# Point mutations in a minibinder against an AraC family regulator

The target is an AraC family transcriptional regulator from Sphingomonadales.

Target sequence, possibly a single domain of the protein: MPVTPSANPRIIEALYAEALALADRARDAFEALRRQPANDAAPPAGGSLDANEDLAHVQASCEALRTTTRIMHCLAWLLNHRAWFAGELTELQLRRHGRLIAHFPASDPACIIHLTLAAQAVVHESERLYQRITRLEQAWQRQGVANAAPHDPLTNPLPMALIHLRERLGLALAEAG

Starting binder sequence: MTEEEFIELLKTLKEFLELADQPMTEEIIEKAKKKIKKLDFIWTEEGWKEFLKVHIKYFLENN

Predicted starting complex, target first:
């Protein structure tokens, strides 16, 4: 028997505001990292401009993009639940678009070390935000939204594509909101 | 940026993240560098801002 979620929508609004602030900080932190002129923040141990700098750049880029994607996934989850509470999505639409990707890739310490301390803080805060949302989703599943569809094979890194799809479907939702 | 350019950027980002989850051999590093070059627009101030602004715009019109 399907049961409407009884979670307080104020929790969703507070987390959404937190996620927006984190996204803004991520932009600032990762933009600053990427303005480095041919050299990264890594030590000059390599002096050469070859493989060591390439690896550091790839690893820093990987973590920055992974963290940004994690934050966007959190935002998409929060936006879908806001829309559901506002009556702008049906329960079926929420089940298709509102699921958190299970086992979203964890941050890689080998990549994190190439980031500034401010960027590293953003990475860690993004993981904590993701964990809090995961716990909320699990709690709501225990409260009777367990008939939601199983986690679908959105194991592809489709969070960006899902956000884009939501834009096309949610253009009217954004206008209503 | 056009909607089609944004879609292409998202596809490239997805491919990069899949590639970056593999061990960092020389072959993988070379492939990753090519994806990063295509993602260079995100790394610019304008690209990053447009990327985040599209998400924020659709969900900040909640008055």
């Amino acid at each position: 028997m399907p049961v409407t979620p009884s979670a307080n929508p104020r929790i969703i609004e507070a987390l959404y505001a937190e996620a927006l602030a984190l996204a803004d900080r991520a932009r600032d932190a990762f933009e600053a990292l990427r303005r480095q002129p041919a050299n990264d923040a890594a030590p000059p141990a390599g002096g050469s401009l070859d493989a060591n700098e390439d690896l550091a750049h790839v690893q820093a880029s990987c973590e920055a993009l992974r963290t940004t994607t994690r934050i966007m996934h959190c935002l998409a989850w929060l936006l879908n639940h806001r829309a559901w509470f506002a009556g702008e999505l049906t329960e079926l639409q929420l089940r298709r678009h509102g699921r958190l990707i299970a086992h979203f890739p964890a941050s890689d310490p080998a990549c994190i070390i190439h980031l500034t301390l401010a960027a590293q803080a953003v990475v860690h805060e993004s993981e904590r935000l993701y964990q809090r949302i995961t716990r909320l989703e699990q709690a709501w599943q225990r409260q009777g939204v367990a008939n939601a569809a199983p986690h679908d094979p959105l194991t592809n890194p489709l969070p960006m594509a899902l956000i884009h799809l939501r834009e096309r479907l949610g253009l009217a939702l954004a206008e209503a909101g | 940026m056009t909607e089609e350019e944004f879609i292409e950027l998202l596809k490239t980002l997805k491919e990069f993240l899949e590639l970056a989850d593999q061990p960092m051999t020389e072959e993988i590093i070379e492939k990753a560098k090519k994806k990063i070059k295509k993602l260079d627009f995100i790394w610019t101030e304008e690209g990053w801002k447009e990327f985040l602004k599209v998400h924020i715009k659709y969900f900040l019109e909640n008055n």

All structures and outcomes here are computed rather than measured, with each mutation judged by comparing predicted interfaces.

## Phenylalanine in place of Lys14

The first mutant carries phenylalanine in place of Lys14, in the binder's first helix, and the calculation is indifferent to it. The lysine has no consistent partner on the target, and the new ring only grazes the target's Thr69. The binder shifts, adding a salt bridge from its Asp40 to the target's Arg34 and more packing around its Trp48, without a net gain. The starting design remains the running best.

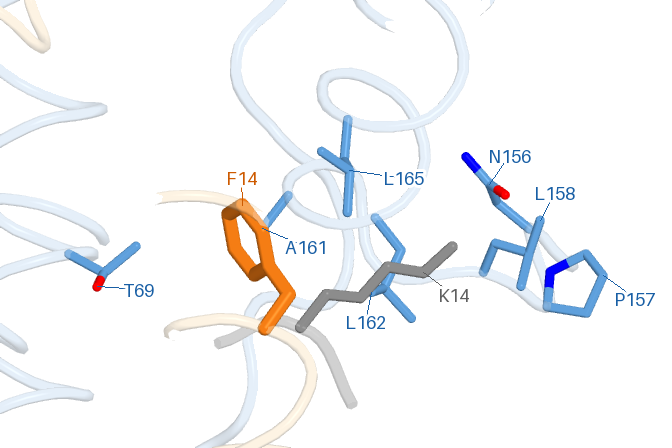
Phenylalanine (orange) in place of the binder's Lys14 (gray), with target residues including Thr69, Leu158 and Leu162 in blue. In every panel, a dashed line is a polar contact in that particular model; the discussion ignores those that don't recur across predictions.

## Arginine in place of His55

Arginine in place of His55, in the binder's third helix, is disfavored by the calculation. The histidine lightly touches the target's Met72 and Glu167, while the arginine, in a shifted pose, only brushes the target's Ala76. A long, charged side chain may be poorly suited to this partly nonpolar surface, and packing gained elsewhere does not compensate.

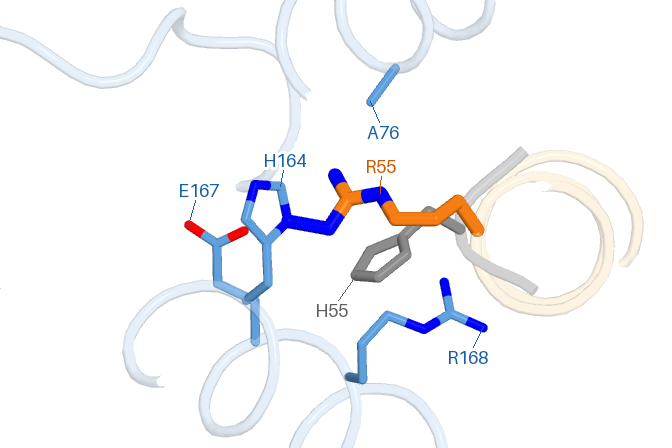
Arginine in place of His55, with the old binder laid onto the new pose and the target's Ala76, His164, Glu167 and Arg168 shown.

## Glycine in place of Phe16

With glycine in place of Phe16, in the first helix, the binder ranks about level with the running best. The ring's packing against the target's Ser61, Cys62 and Leu65 disappears, and glycine makes no lasting contact of its own. The pose adjusts, bringing the binder's Lys33 against the target's Val58. The ring apparently contributes less than its contacts suggest.

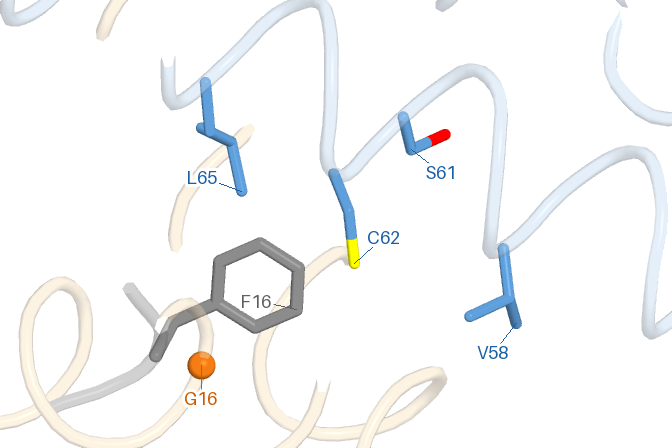
Glycine in place of Phe16, with the target's Val58, Ser61, Cys62 and Leu65.

## Histidine in place of Asn63

Histidine in place of Asn63, the binder's C-terminal residue, is neither favored nor disfavored. The asparagine has no settled contact, and the histidine just reaches the target's His97 and Ala161. A shift also sets the binder's Phe59 against the target's Ala76. Chain ends are often mobile, which may be why light contacts here count for little.

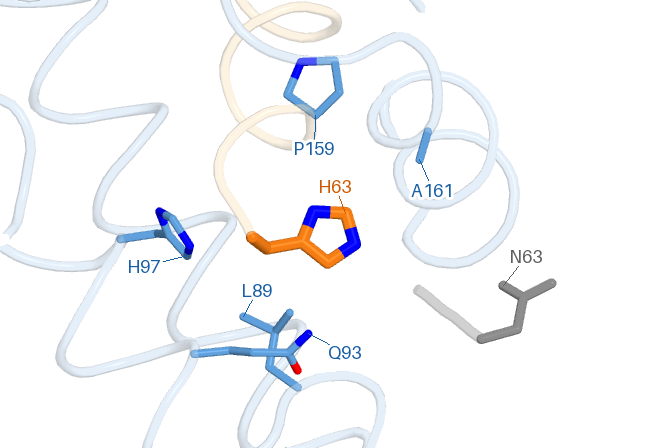
Histidine in place of Asn63, with the old binder laid onto the new pose and the target's Gln93, His97 and Ala161 shown.

## Tyrosine in place of Glu45

The calculation disfavors tyrosine in place of Glu45, early in the binder's third helix. The glutamate makes glancing contact with the target's Arg27, whereas the mutant cannot be placed on the target with confidence. Losing a negative charge near that arginine could matter, but there are no reliable new contacts to test the idea against.

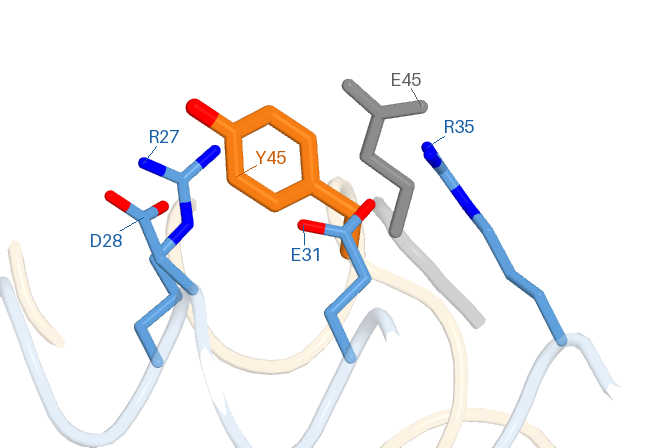
Tyrosine in place of Glu45, laid onto the earlier design's pose, with the target's Arg27, Asp28, Glu31 and Arg35.

## Methionine in place of Leu52

Methionine in place of Leu52, in the binder's third helix, is favored by the calculation. Both side chains rest against the target's Met72, but the pose shifts and the binder's Phe59 gains packing with the target's Asn80. Methionine is hydrophobic like leucine, yet unbranched and more flexible, so it may let the helix settle more comfortably. This mutant becomes the running best, and Met52 is carried forward.

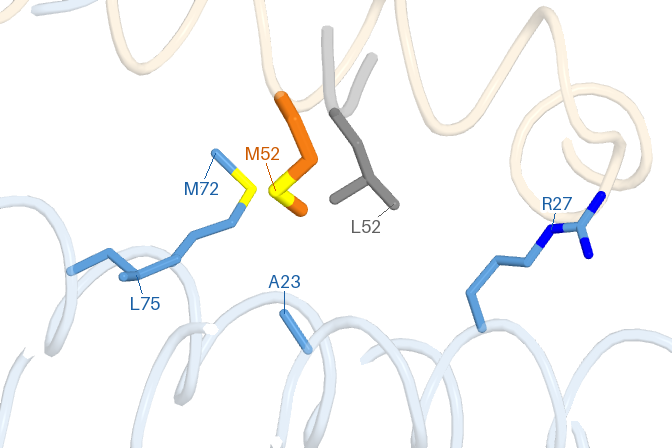
Methionine in place of Leu52, with the target's Ala23, Arg27, Met72 and Leu75.

## Histidine in place of Lys33

Histidine in place of Lys33, in the binder's second helix, is strongly disfavored. The lysine both packs against the target's Asp54 and forms a salt bridge with it. Histidine, shorter and mostly uncharged at neutral pH, keeps only the packing. The binder also moves, and its Phef59 contacts with the target's Leu79 and Asn80 are lost. The charge pair probably helps to hold the binder in position.

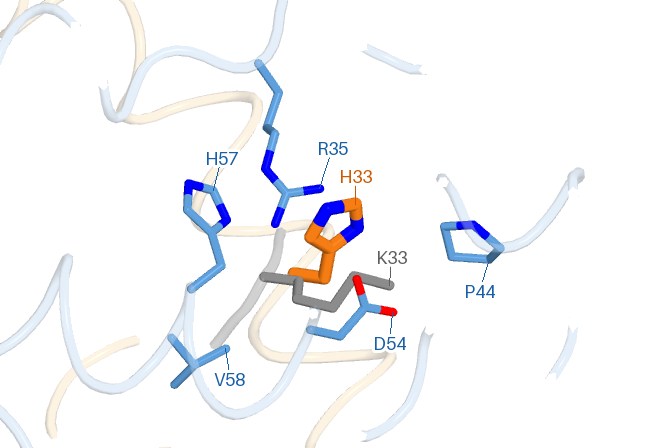
Histidine in place of Lys33, with the target's Asp54, His57 and Val58.

## Leucine in place of Ile36

Leucine in place of Ile36, also in the binder's second helix, makes little difference to the calculation. Isoleucine lies against the target's His57, Val58 and Ser61, and leucine retains the Val58 and Ser61 contacts. In the adjusted pose, the binder's Trp43 also reaches the target's Leu33. The site seems to accept either isomer, and the running best keeps isoleucine.

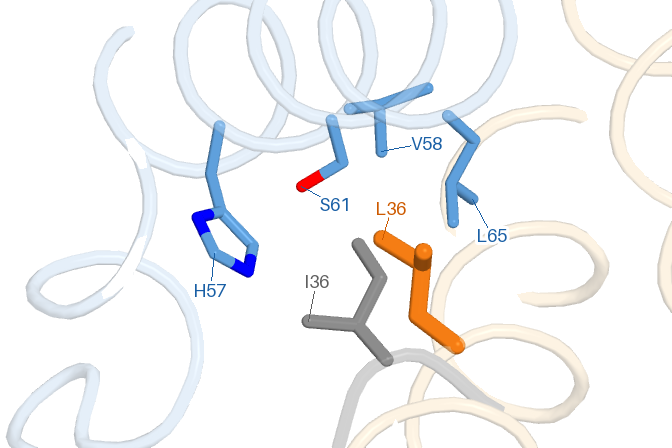
Leucine in place of Ile36, with the target's His57, Val58, Ser61 and Leu65.

## Glycine in place of Lys14

The mutant with glycine in place of the binder's Lys14 is disfavored. In the current running best, this lysine leans on the target's Leu158. Glycine loses that contact, and as the pose shifts, the binder's Phe59 leaves the target's Asn80. Since phenylalanine is tolerated here in the starting design, the cost more plausibly comes from lost bulk or glycine's poor helix propensity than from lost charge.

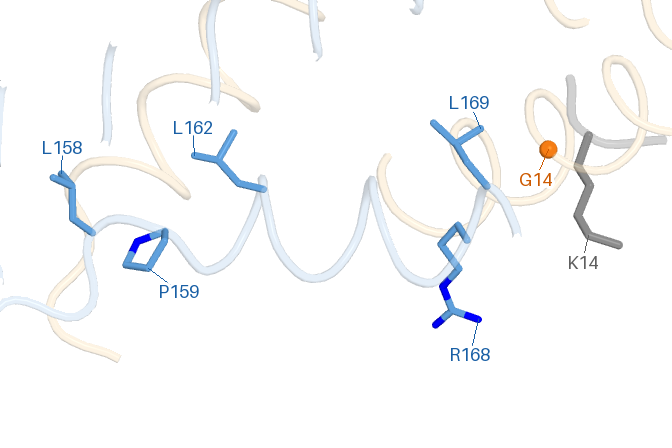
Glycine in place of Lys14, with the target's Leu158, Pro159 and Leu162.

## Serine in place of Asn62

Serine in place of Asn62, at the end of the binder's third helix, leaves the ranking essentially unchanged. A faint contact with the target's His97 disappears and the pose shifts. The binder's Asp40 gains a backbone hydrogen bond to the target's Arg34, while the binder's Phe59 parts from the target's Leu79 and Asn80. Gains and losses may offset each other, and Asn62 stays.

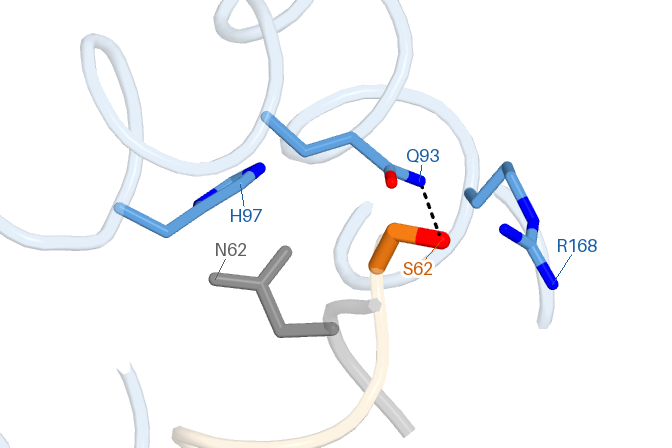
Serine in place of Asn62, with the target's Gln93, His97 and Arg168.

## Alanine in place of Leu17

Alanine in place of Leu17, in the binder's first helix, is disfavored by the calculation. The leucine only skims the target's Cys62 and Arg66, while alanine meets different target residues, Arg168 and Leu169. The shifted binder gains packing nearby, but its Ala20 and Leu39 come away from the target's Cys62 and Leu65, respectively. Leucine's bulk may help to set the pose even though its own contacts are light.

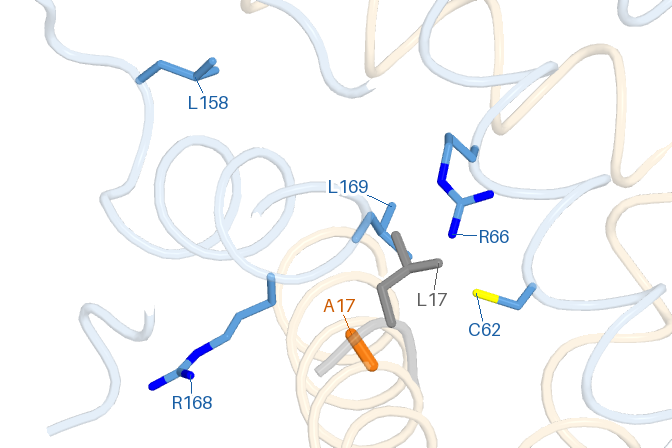
Alanine in place of Leu17, with the target's Cys62, Arg66, Arg168 and Leu169.

## Leucine in place of Trp43

The calculation strongly disfavors leucine in place of Trp43, at the end of the binder's second helix. The tryptophan spreads across the target's Phe30, Arg34, Ala64 and Leu65, and with leucine no dependable pose emerges. Hydrophobicity alone seems insufficient, presumably because leucine cannot span the surface covered by the broad indole ring.

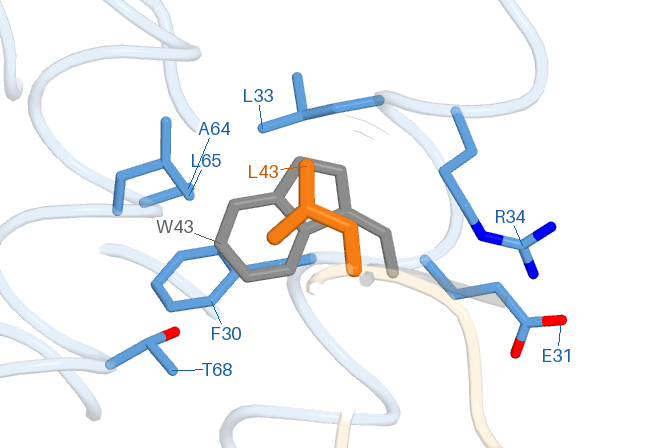
Leucine in place of Trp43, with the target's Phe30, Arg34, Ala64 and Leu65.

## Valine in place of Phe16

Valine in place of the binder's Phe16 is favored. Where the ring packs against the target's Ser61, Cys62 and Leu65, valine only brushes Cys62 and Leu65. Elsewhere, the binder's Trp43 gains the target's Leu33, and the binder's Phe59 loses the target's Leu79 and Asn80. Taken with the neutral glycine result, this suggests that the ring is dispensable and that a compact nonpolar group keeps some contact without crowding. Val16 joins Met52 in the running best.

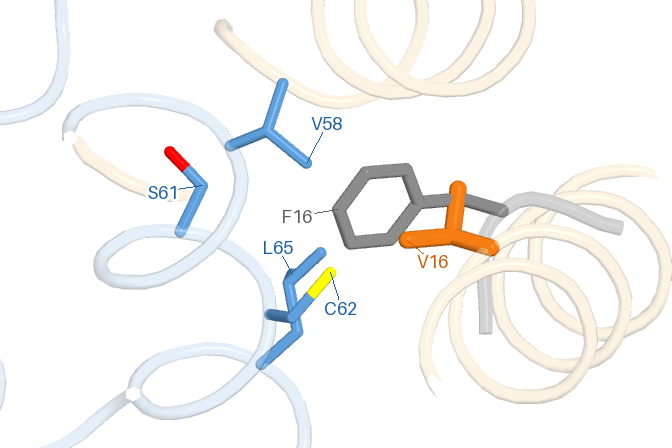
Valine in place of Phe16, with the target's Val58, Ser61, Cys62 and Leu65.

## Aspartate in place of Trp43

Aspartate in place of the binder's Trp43 is heavily disfavored. In the running best, the indole contacts the target's Phe30, Leu33, Arg34, Ala64 and Leu65, but the mutant's placement is too uncertain to assign contacts. A short carboxylate is costly to remove from water and probably cannot cover this largely hydrophobic patch, even with an arginine nearby.

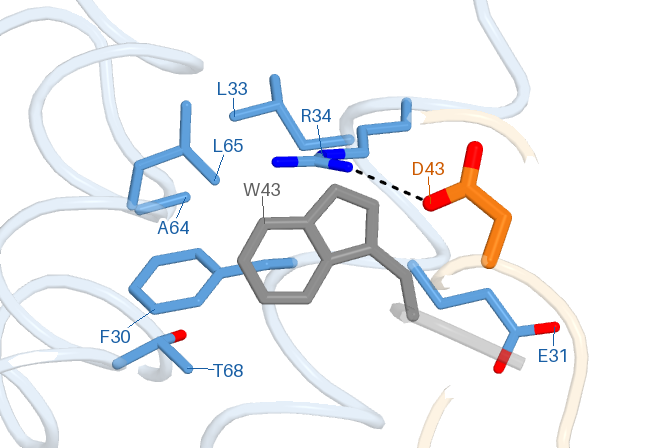
Aspartate in place of Trp43, with the target's Phe30, Leu33, Arg34 and Leu65.

## Isoleucine in place of Phe59

The calculation strongly favors isoleucine in place of Phe59, in the binder's third helix. Phenylalanine rests on the target's Ala76 alone, whereas isoleucine fits against Met72 and His73 as well. The binder's Trp48 and Ile56 gain packing with the target's Met72 as the binder's Phe51 gives it up, and the binder's His55 meets the target's Thr69.

The smaller, branched side chain seems to let the whole helix seat more closely, so the benefit may extend well beyond the mutated position. The running best now carries Val16, Met52 and Ile59.

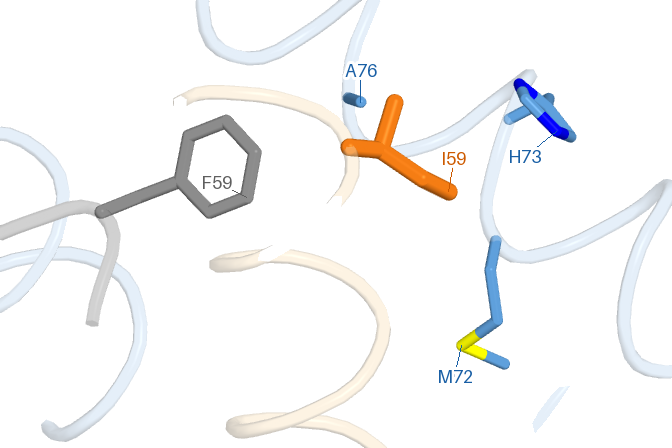
Isoleucine in place of Phe59, with the old binder laid onto the new pose and the target's Met72, His73 and Ala76 shown.

## Phenylalanine in place of Ile56

Phenylalanine in place of Ile56, one turn earlier in the same binder helix, is disfavored by a wide margin. Isoleucine nestles among the target's Met72, Leu75, Ala76 and Leu169, while the ring finds only the target's Leu79. The binder's Trp48, Met52 and Leu60 also lose contact with the target's Met72, Ala23 and Ala76, respectively. The ring is probably too large for the site and props the helix away.

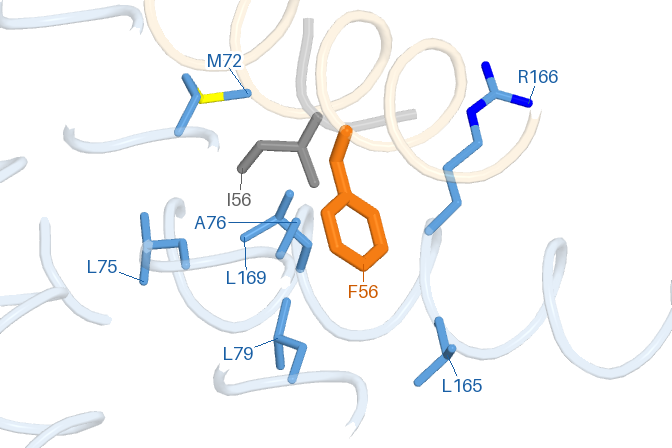
Phenylalanine in place of Ile56, with the target's Met72, Leu75, Ala76, Leu79 and Leu169.

## Glutamate in place of Trp43

Glutamate in place of the binder's Trp43 is strongly disfavored by the calculation. The tryptophan now packs against the target's Phe30, Glu31, Arg34, Ala64 and Leu65 and makes a backbone hydrogen bond to the target's Arg27. Glutamate merely grazes the target's Glu31, Arg34 and Arg35, and the binder's Asp40 and Trp48 lose packing too. As with leucine and aspartate, the likely cause is the missing aromatic surface. Trp43 stays.

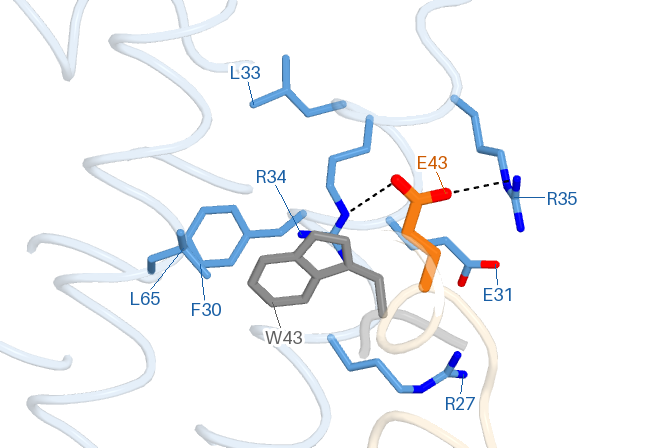
Glutamate in place of Trp43, with the target's Arg27, Phe30, Glu31, Arg34 and Arg35.

## The best design overall

The best design has valine in place of Phe16, methionine in place of Leu52 and isoleucine in place of Phe59. The calculation strongly favors it over the start, and its interface is predicted with confidence.

Final binder sequence: MTEEEFIELLKTLKEVLELADQPMTEEIIEKAKKKIKKLDFIWTEEGWKEFMKVHIKYILENN

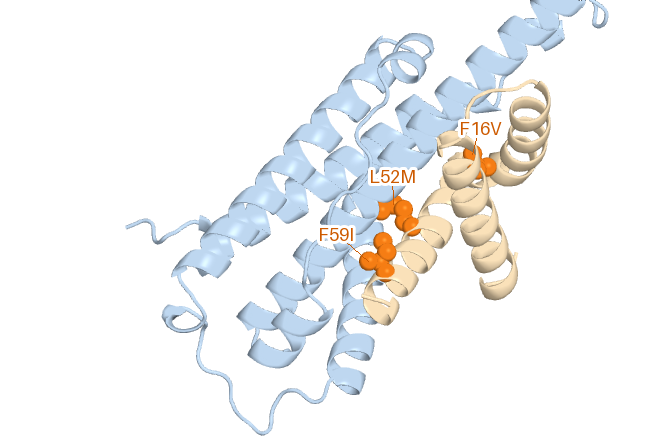
The whole final complex, with the target in pale blue, the binder in pale orange and the binder's Val16, Met52 and Ile59 as orange spheres.

## What this target wants from a binder

The predictions favor a mostly hydrophobic interface with an anchor toward each end of the binder's second helix. Trp43 supplies a broad aromatic face to the target's Phe30, Arg34, Ala64 and Leu65, and Lys33 offers a long, positively charged side chain to the target's Asp54. Between these anchors, binder position 36 accepts isoleucine or leucine against the target's Val58 and Ser61.

Along the binder's third helix, the predictions favor medium-sized nonpolar side chains around the target's Met72 and Ala76: methionine at 52 and isoleucine at 56 and 59. In the binder's first helix, they favor a compact valine at 16 and leucine at 17, both against the target's Leu65 in the final model. Binder positions 62 and 63 are indifferent to the polar replacements tried.

The binder residues to avoid, by these predictions, are leucine or an acidic side chain at 43, histidine at 33, and phenylalanine at 56 or 59. Glycine at 14, alanine at 17, tyrosine at 45 and arginine at 55 are also disfavored, though less severely. Size appears to matter site by site, with a large ring preferred at the target's Phe30 patch and smaller, branched side chains preferred around its Ala76.